# A minibinder for a DUF2508 protein, side chain by side chain

The target was a DUF2508 domain-containing protein from Sporosarcina newyorkensis: MLFGKKNKLKKEYDDRLRDLMLEAKEDWERAREVESYINDYDEDVLTQRKMAECRYFYLFREAKIRNLGNG

The starting binder had 78 residues: MSEERYDSDIAKETFKEILEDLIKEHGGSPELAKRLRELFEIEVEKIKRARNPEEALEILRRAEGKIEEIIKEFRKKN

The site was largely helical. It ran from the target's acidic Glu43, across Met51, Cys54 and Tyr58, to Tyr13, Arg16 and Leu20, and the binder faced it with helices 1 and 3. Every structure and outcome here was computed, not measured. Each trial was compared with the best design so far, the reference, initially the starting binder.

## Around target Tyr58 and Glu43

Trial 1 combined p.Asp7Met, at a loop residue grazing target Glu62, with p.Ile71Met, where helix 3 met target Glu43. The variant was predicted to keep the reference's affinity. The pose shifted: Met7 reached target Tyr58, but binder Ile10 lost its contacts and Met71 only brushed Glu43. Gains and losses may have cancelled, and the reference stayed.

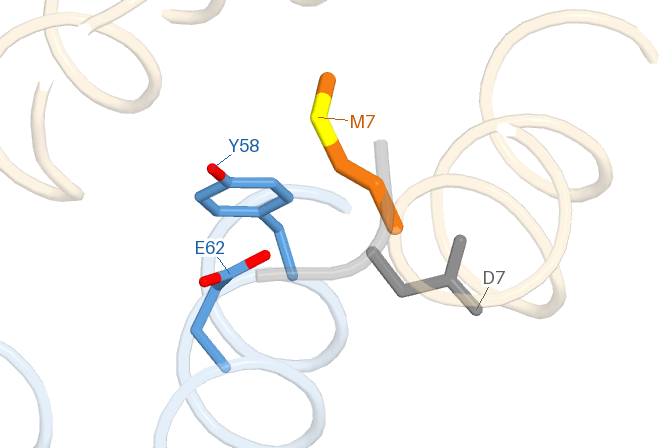
Here is p.Asp7Met near target Tyr58 and Glu62, the old binder overlaid on the new pose, with the old side chain gray, the new orange and target residues blue. These views use one predicted model apiece and draw its polar contacts as dashes; the text follows the consensus of the predictions, so the two can differ.

Trial 2 made p.His26Phe, p.Asn52Ser and p.Arg61Lys. His26 had rested on target Glu43, loop residue Asn52 had no steady partner, and binder Arg61 grazed target Arg55. The variant was expected to bind less tightly. Yet Phe26 added target Leu46 and Lys61 settled against Arg55, so the contacts left the loss unexplained.

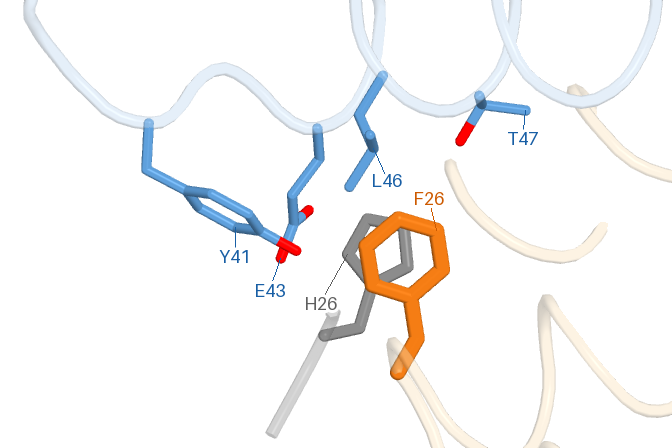
This is p.His26Phe beside target Glu43 and Leu46.

Trial 3 changed helix 1 with p.Ile10Met, p.Phe15Tyr and p.His26Tyr. Ile10 had covered target Tyr58, Arg61 and Ile65, Phe15 skimmed Met51 and Cys54, and His26 met Glu43. Modelled binding weakened sharply. The binder could not be placed reliably; a larger ring at position 26, shared with trial 2, was one suspect.

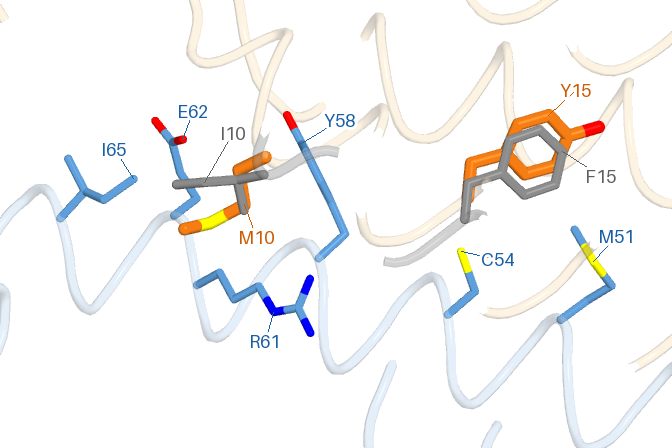
Target Met51, Cys54 and Tyr58 accompany p.Ile10Met and p.Phe15Tyr.

Trial 4 joined p.Ile10Arg to p.Pro53Ser and p.Glu54Val in helix 3, where Pro53 had touched target Tyr58 and Glu62, and Glu54 paired with target Arg16. These substitutions greatly lowered predicted affinity. Arg10 and Ser53 both made polar bonds to Glu62, but the Arg16 salt bridge vanished, as did packing by binder Ala56 and Leu60. The new bonds were probably poor compensation.

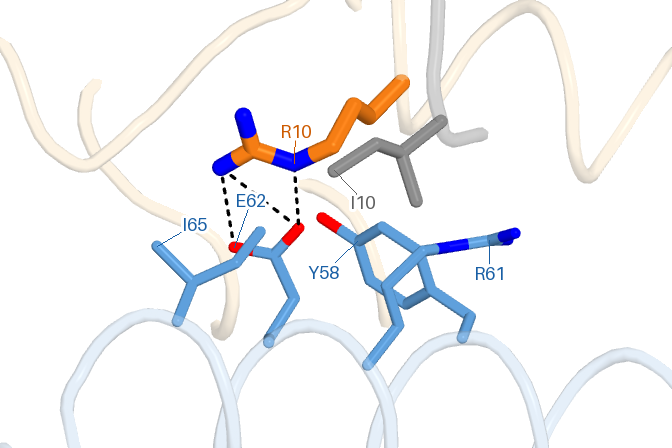
Here is p.Ile10Arg near target Glu62 and Ile65.

Trial 5 paired p.Pro53Leu with p.Thr14Glu, whose threonine had lain against target Cys54, Phe57 and Tyr58 and hydrogen-bonded to target Arg61. The variant was predicted to lose much of its affinity. No dependable pose emerged; burying a charge against those rings may have been costly.

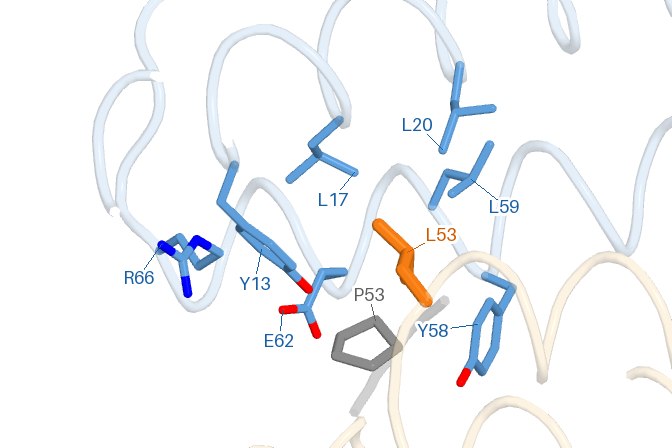
This is p.Pro53Leu among target Tyr13, Tyr58 and Glu62.

Trial 6 brought p.Ala11Gly and p.Glu54Gln, at the partners of target Tyr58 and Arg16 respectively. The variant was expected to bind far less tightly. Its placement was uncertain, but glycine could have loosened helix 1, and glutamine lacked the charge for a salt bridge.

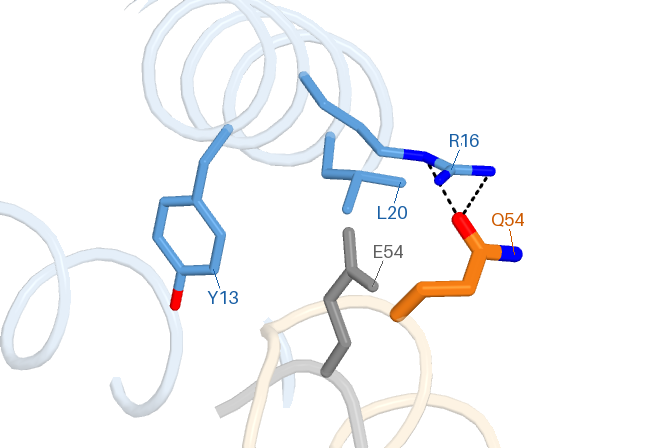
Target Tyr13, Arg16 and Leu20 accompany p.Glu54Gln.

Trial 7 made p.Thr14Tyr and p.Ala56Tyr, where small residues from both helices had met target Tyr58. Computed binding fell steeply. No convincing pose remained, plausibly because the added rings had no room.

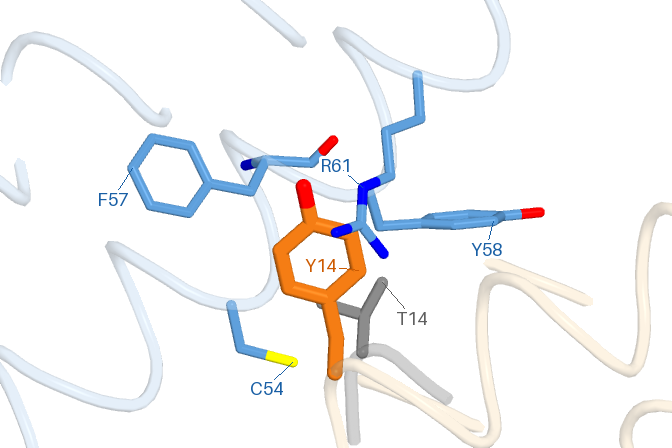
Here is p.Thr14Tyr, overlaid on the earlier pose, near target Phe57 and Tyr58.

## The charged borders

Trial 8 combined p.Asp7Arg, p.Glu25Trp and p.Glu64Phe. Asp7 had grazed target Glu62, Glu25 leaned on target Leu46, and Glu64 touched target Met51 while pairing with Arg55. The substitutions sharply lowered predicted affinity. The pose was unresolved, though giving up acids beside so many basic target residues was a plausible cause.

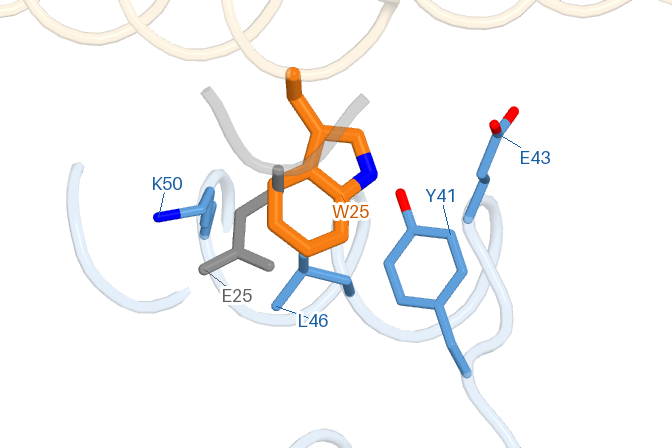
This is p.Glu25Trp beside target Leu46 and Lys50.

Trial 9 made p.Ala56Gln, against target Tyr58, and p.Arg75Gln, at a salt bridge to target Glu43. The variant was predicted to lose affinity heavily. With no trustworthy pose, crowding at position 56 and the missing charge both remained possible explanations.

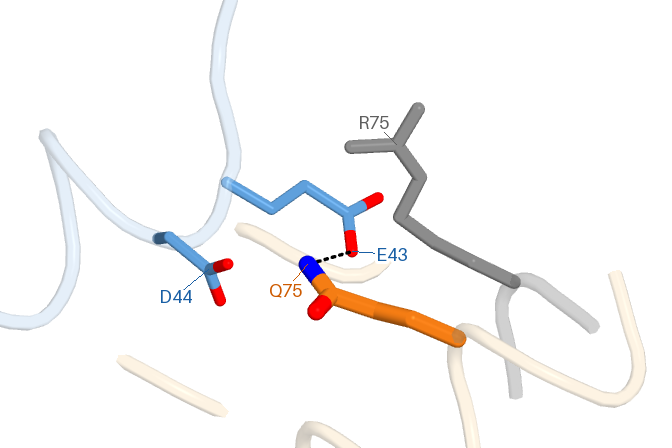
Target Glu43 and Asp44 accompany p.Arg75Gln.

Trial 10 tested p.Arg5Met and p.Glu68Arg. Arg5, in a loop, had brushed target Arg66, and Glu68 skimmed target Thr47 and Gln48. The variant was expected to bind less tightly. Arg68 paired with target Asp44, but Met5 found no partner, and binder Ile10 and Leu22 lost packing that perhaps mattered more.

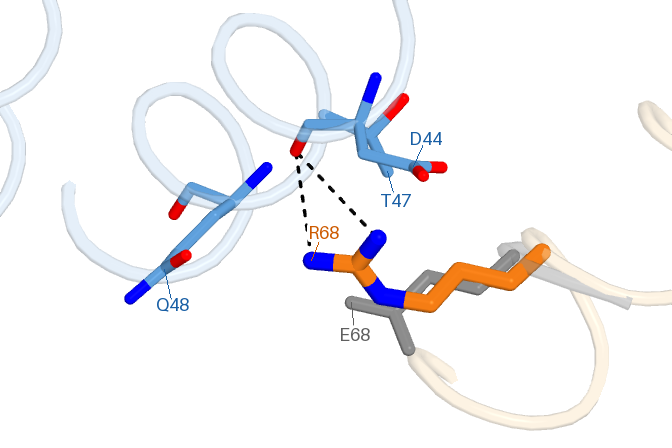
Here is p.Glu68Arg near target Asp44, Thr47 and Gln48.

## The patch around target Leu20

Trial 11 paired p.Leu57Val with p.Arg75Lys. Leu57 had spanned target Leu20, Arg55 and Leu59, while Arg75 held target Glu43. Modelled binding weakened. Lys75 kept the salt bridge, but Val57 reached only Leu59, suggesting that valine was too short.

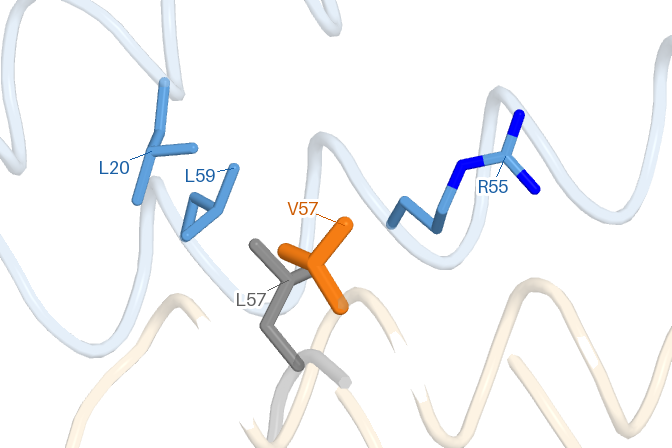
This is p.Leu57Val among target Leu20, Arg55 and Leu59.

Trial 12 made p.Pro53Phe, p.Glu54Trp and p.Leu57Asp, at residues touching target Tyr58, Arg16 and Leu20 respectively. Together they greatly lowered predicted affinity. Both aromatics packed broadly, reaching target Leu17, and Asp57 paired with target Arg55. Apparently that could not replace the leucine's packing and the Arg16 salt bridge.

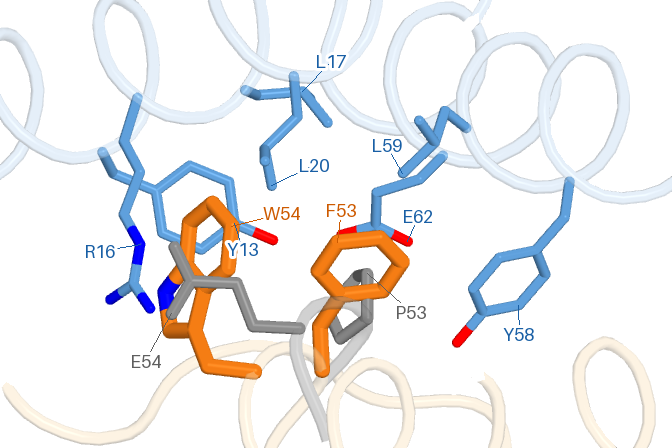
Target Tyr13, Leu17 and Tyr58 accompany p.Pro53Phe and p.Glu54Trp.

## Along the target helix from Glu43 to Ile65

Trial 13 combined p.Thr14Val, at the hydrogen bond to target Arg61, with p.Ile71Asn, against target Glu43. The variant was predicted to gain affinity. Val14 nestled against target Cys54, Phe57, Tyr58 and Arg61, Asn71 hydrogen-bonded to target Asp44 and Thr47, and binder Glu13 and Glu25 gained salt bridges. A nonpolar group by the rings and an amide by the acids both seemed suitable, though neither was tested alone. This became the reference.

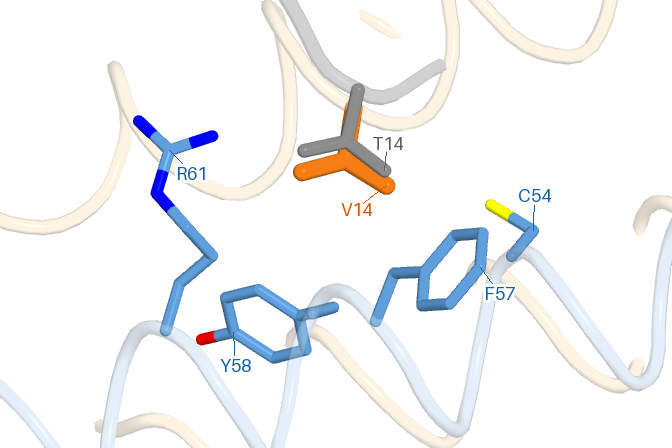
Here is p.Thr14Val near target Cys54, Phe57, Tyr58 and Arg61.

Trial 14 added p.Pro53Met, p.Ala56Val and p.Glu68Leu. Pro53 had touched target Tyr13, Tyr58 and Glu62, Ala56 met Tyr58, and Glu68 hydrogen-bonded to target Gln48. The variant was expected to bind more tightly than the reference. Met53 reached target Tyr13, Leu17 and Leu20, Val56 kept Tyr58, and Leu68 lay along target Asp44, Thr47 and Gln48. Better nonpolar coverage was the likely reason, and all three were carried forward.

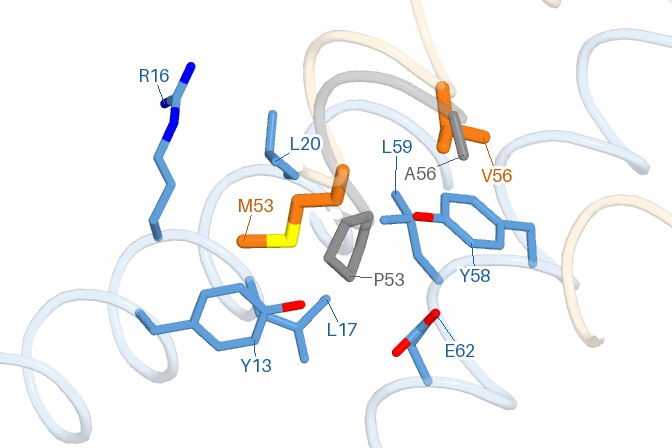
These are p.Pro53Met and p.Ala56Val among target Tyr13, Leu17, Leu20 and Tyr58.

Trial 15 made p.Ile10Leu, p.Val14Thr and p.Arg61Lys. Ile10 and Val14 had touched target Tyr58 and Phe57 respectively, and binder Arg61 paired with target Asp27. Computed binding held steady. That salt bridge went and Leu10 left Tyr58, but Thr14 picked up the ring and hydrogen-bonded to target Arg61, perhaps compensating. The reference stood.

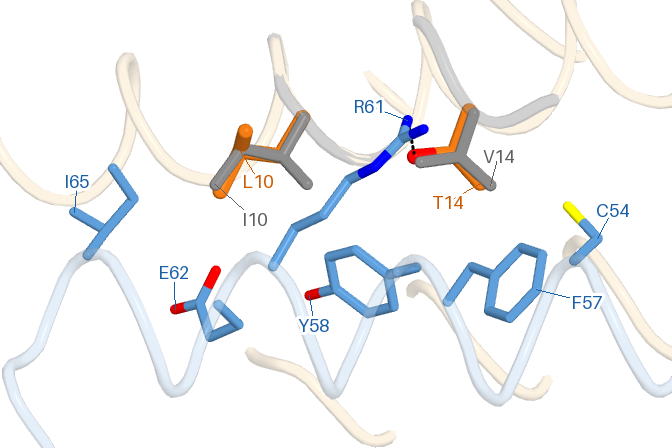
Target Phe57, Tyr58 and Arg61 accompany p.Val14Thr and p.Ile10Leu.

Trial 16 brought p.Ala11Leu, p.Glu54Gln and p.Leu57Glu. Ala11 had met target Tyr58, Glu54 paired with target Arg16, and Leu57 spanned target Leu20, Arg55, Tyr58 and Leu59. The substitutions lowered predicted affinity. Leu11 retained Tyr58, but Gln54 only brushed Arg16 and Glu57 kept just Arg55, probably repeating the losses of trial 12.

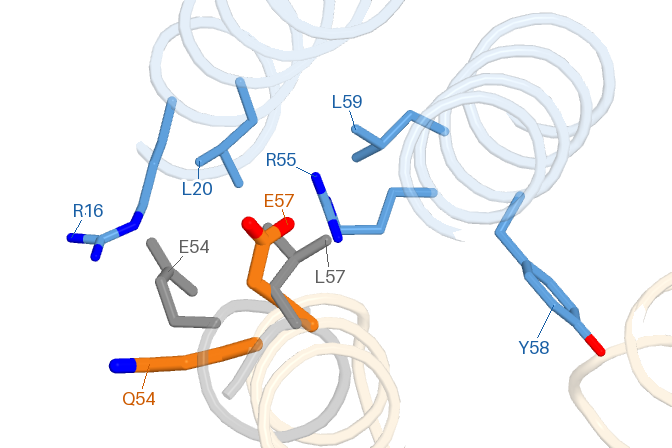
Here are p.Leu57Glu and p.Glu54Gln near target Arg16, Leu20 and Arg55.

Trial 17 tested p.Leu57Met at that same patch, with p.Leu60Gln and p.Arg75Lys. Leu60 had covered target Met51, Cys54 and Arg55, and Arg75 bridged target Glu43 and Asp44. The variant was predicted to lose affinity. Met57 preserved the leucine's contacts, so likelier causes were polar Gln60 leaving Met51 and Lys75 forming a salt bridge only with Asp44.

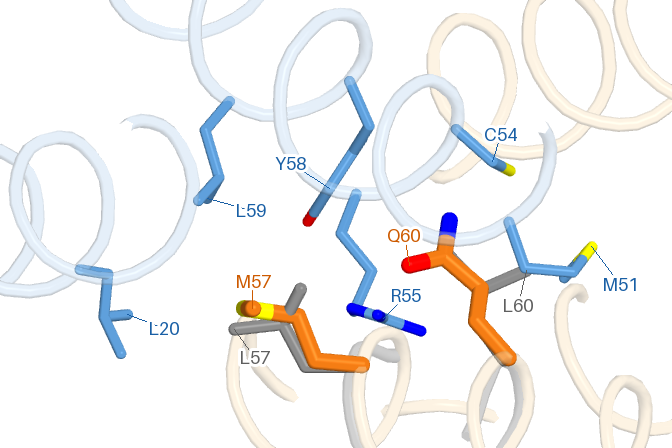
These are p.Leu57Met and p.Leu60Gln among target Met51, Cys54 and Arg55.

Trial 18 combined p.Tyr6Leu, p.Val14Thr and p.Asn71Met. Loop residue Tyr6 had hydrogen-bonded to target Tyr58 and Glu62, and Asn71 to target Glu43, Asp44 and Thr47, while Val14 touched target Cys54, Phe57 and Arg61. The variant was expected to bind about as well as the reference, which stayed. Leu6 and Met71 made only glancing contacts, while Thr14 regained Tyr58 and its hydrogen bond. The lost bonds therefore seemed dispensable in this setting.

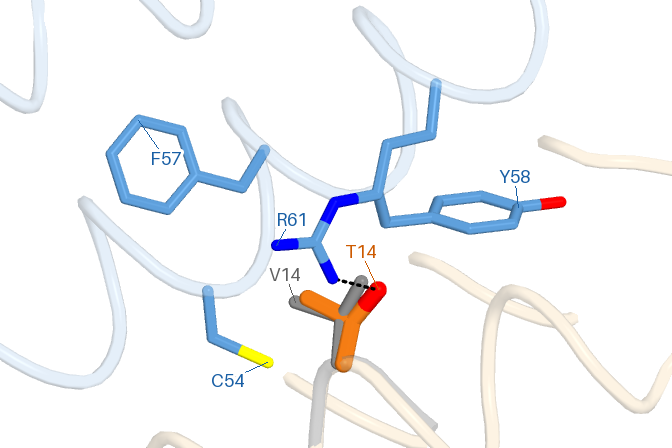
Target Cys54, Phe57, Tyr58 and Arg61 accompany p.Val14Thr.

## The whole interface

The best design came from trial 14 and carried p.Thr14Val, p.Pro53Met, p.Ala56Val, p.Glu68Leu and p.Ile71Asn. Its interface was modelled with confidence, and it was predicted to bind far better than the starting binder.

Its sequence was: MSEERYDSDIAKEVFKEILEDLIKEHGGSPELAKRLRELFEIEVEKIKRARNMEEVLEILRRAEGKILEINKEFRKKN

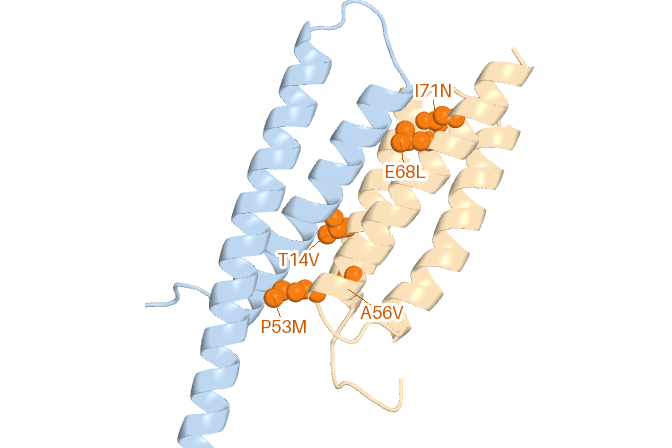
The final complex appears with the target pale blue, the binder pale orange and side chains differing from the start as orange spheres.

So what did this target want? The predictions favored an aliphatic core: binder Ile10, Leu57 and Leu60 over the target surface around Cys54 and Tyr58, with compact neighbors, namely valine or threonine at 14 and valine or alanine at 56. They also favored Met53 toward target Leu17 and Leu20 and Leu68 along target Thr47, although these arrived together with Val56 and shared the credit.

Around that core, the favored designs matched charges, setting binder Glu54, Glu64 and Arg75 against target Arg16, Arg55 and Glu43 respectively, and the acids of helix 1 against target Lys50 and Arg61. Binder position 71 accepted asparagine or methionine.

Because every trial changed several residues, the warnings remained inferences. The predictions argued against shortening or charging binder Leu57, making Leu60 polar, putting large side chains at 14 or 56, and giving up the border salt bridges, even in exchange for more packing.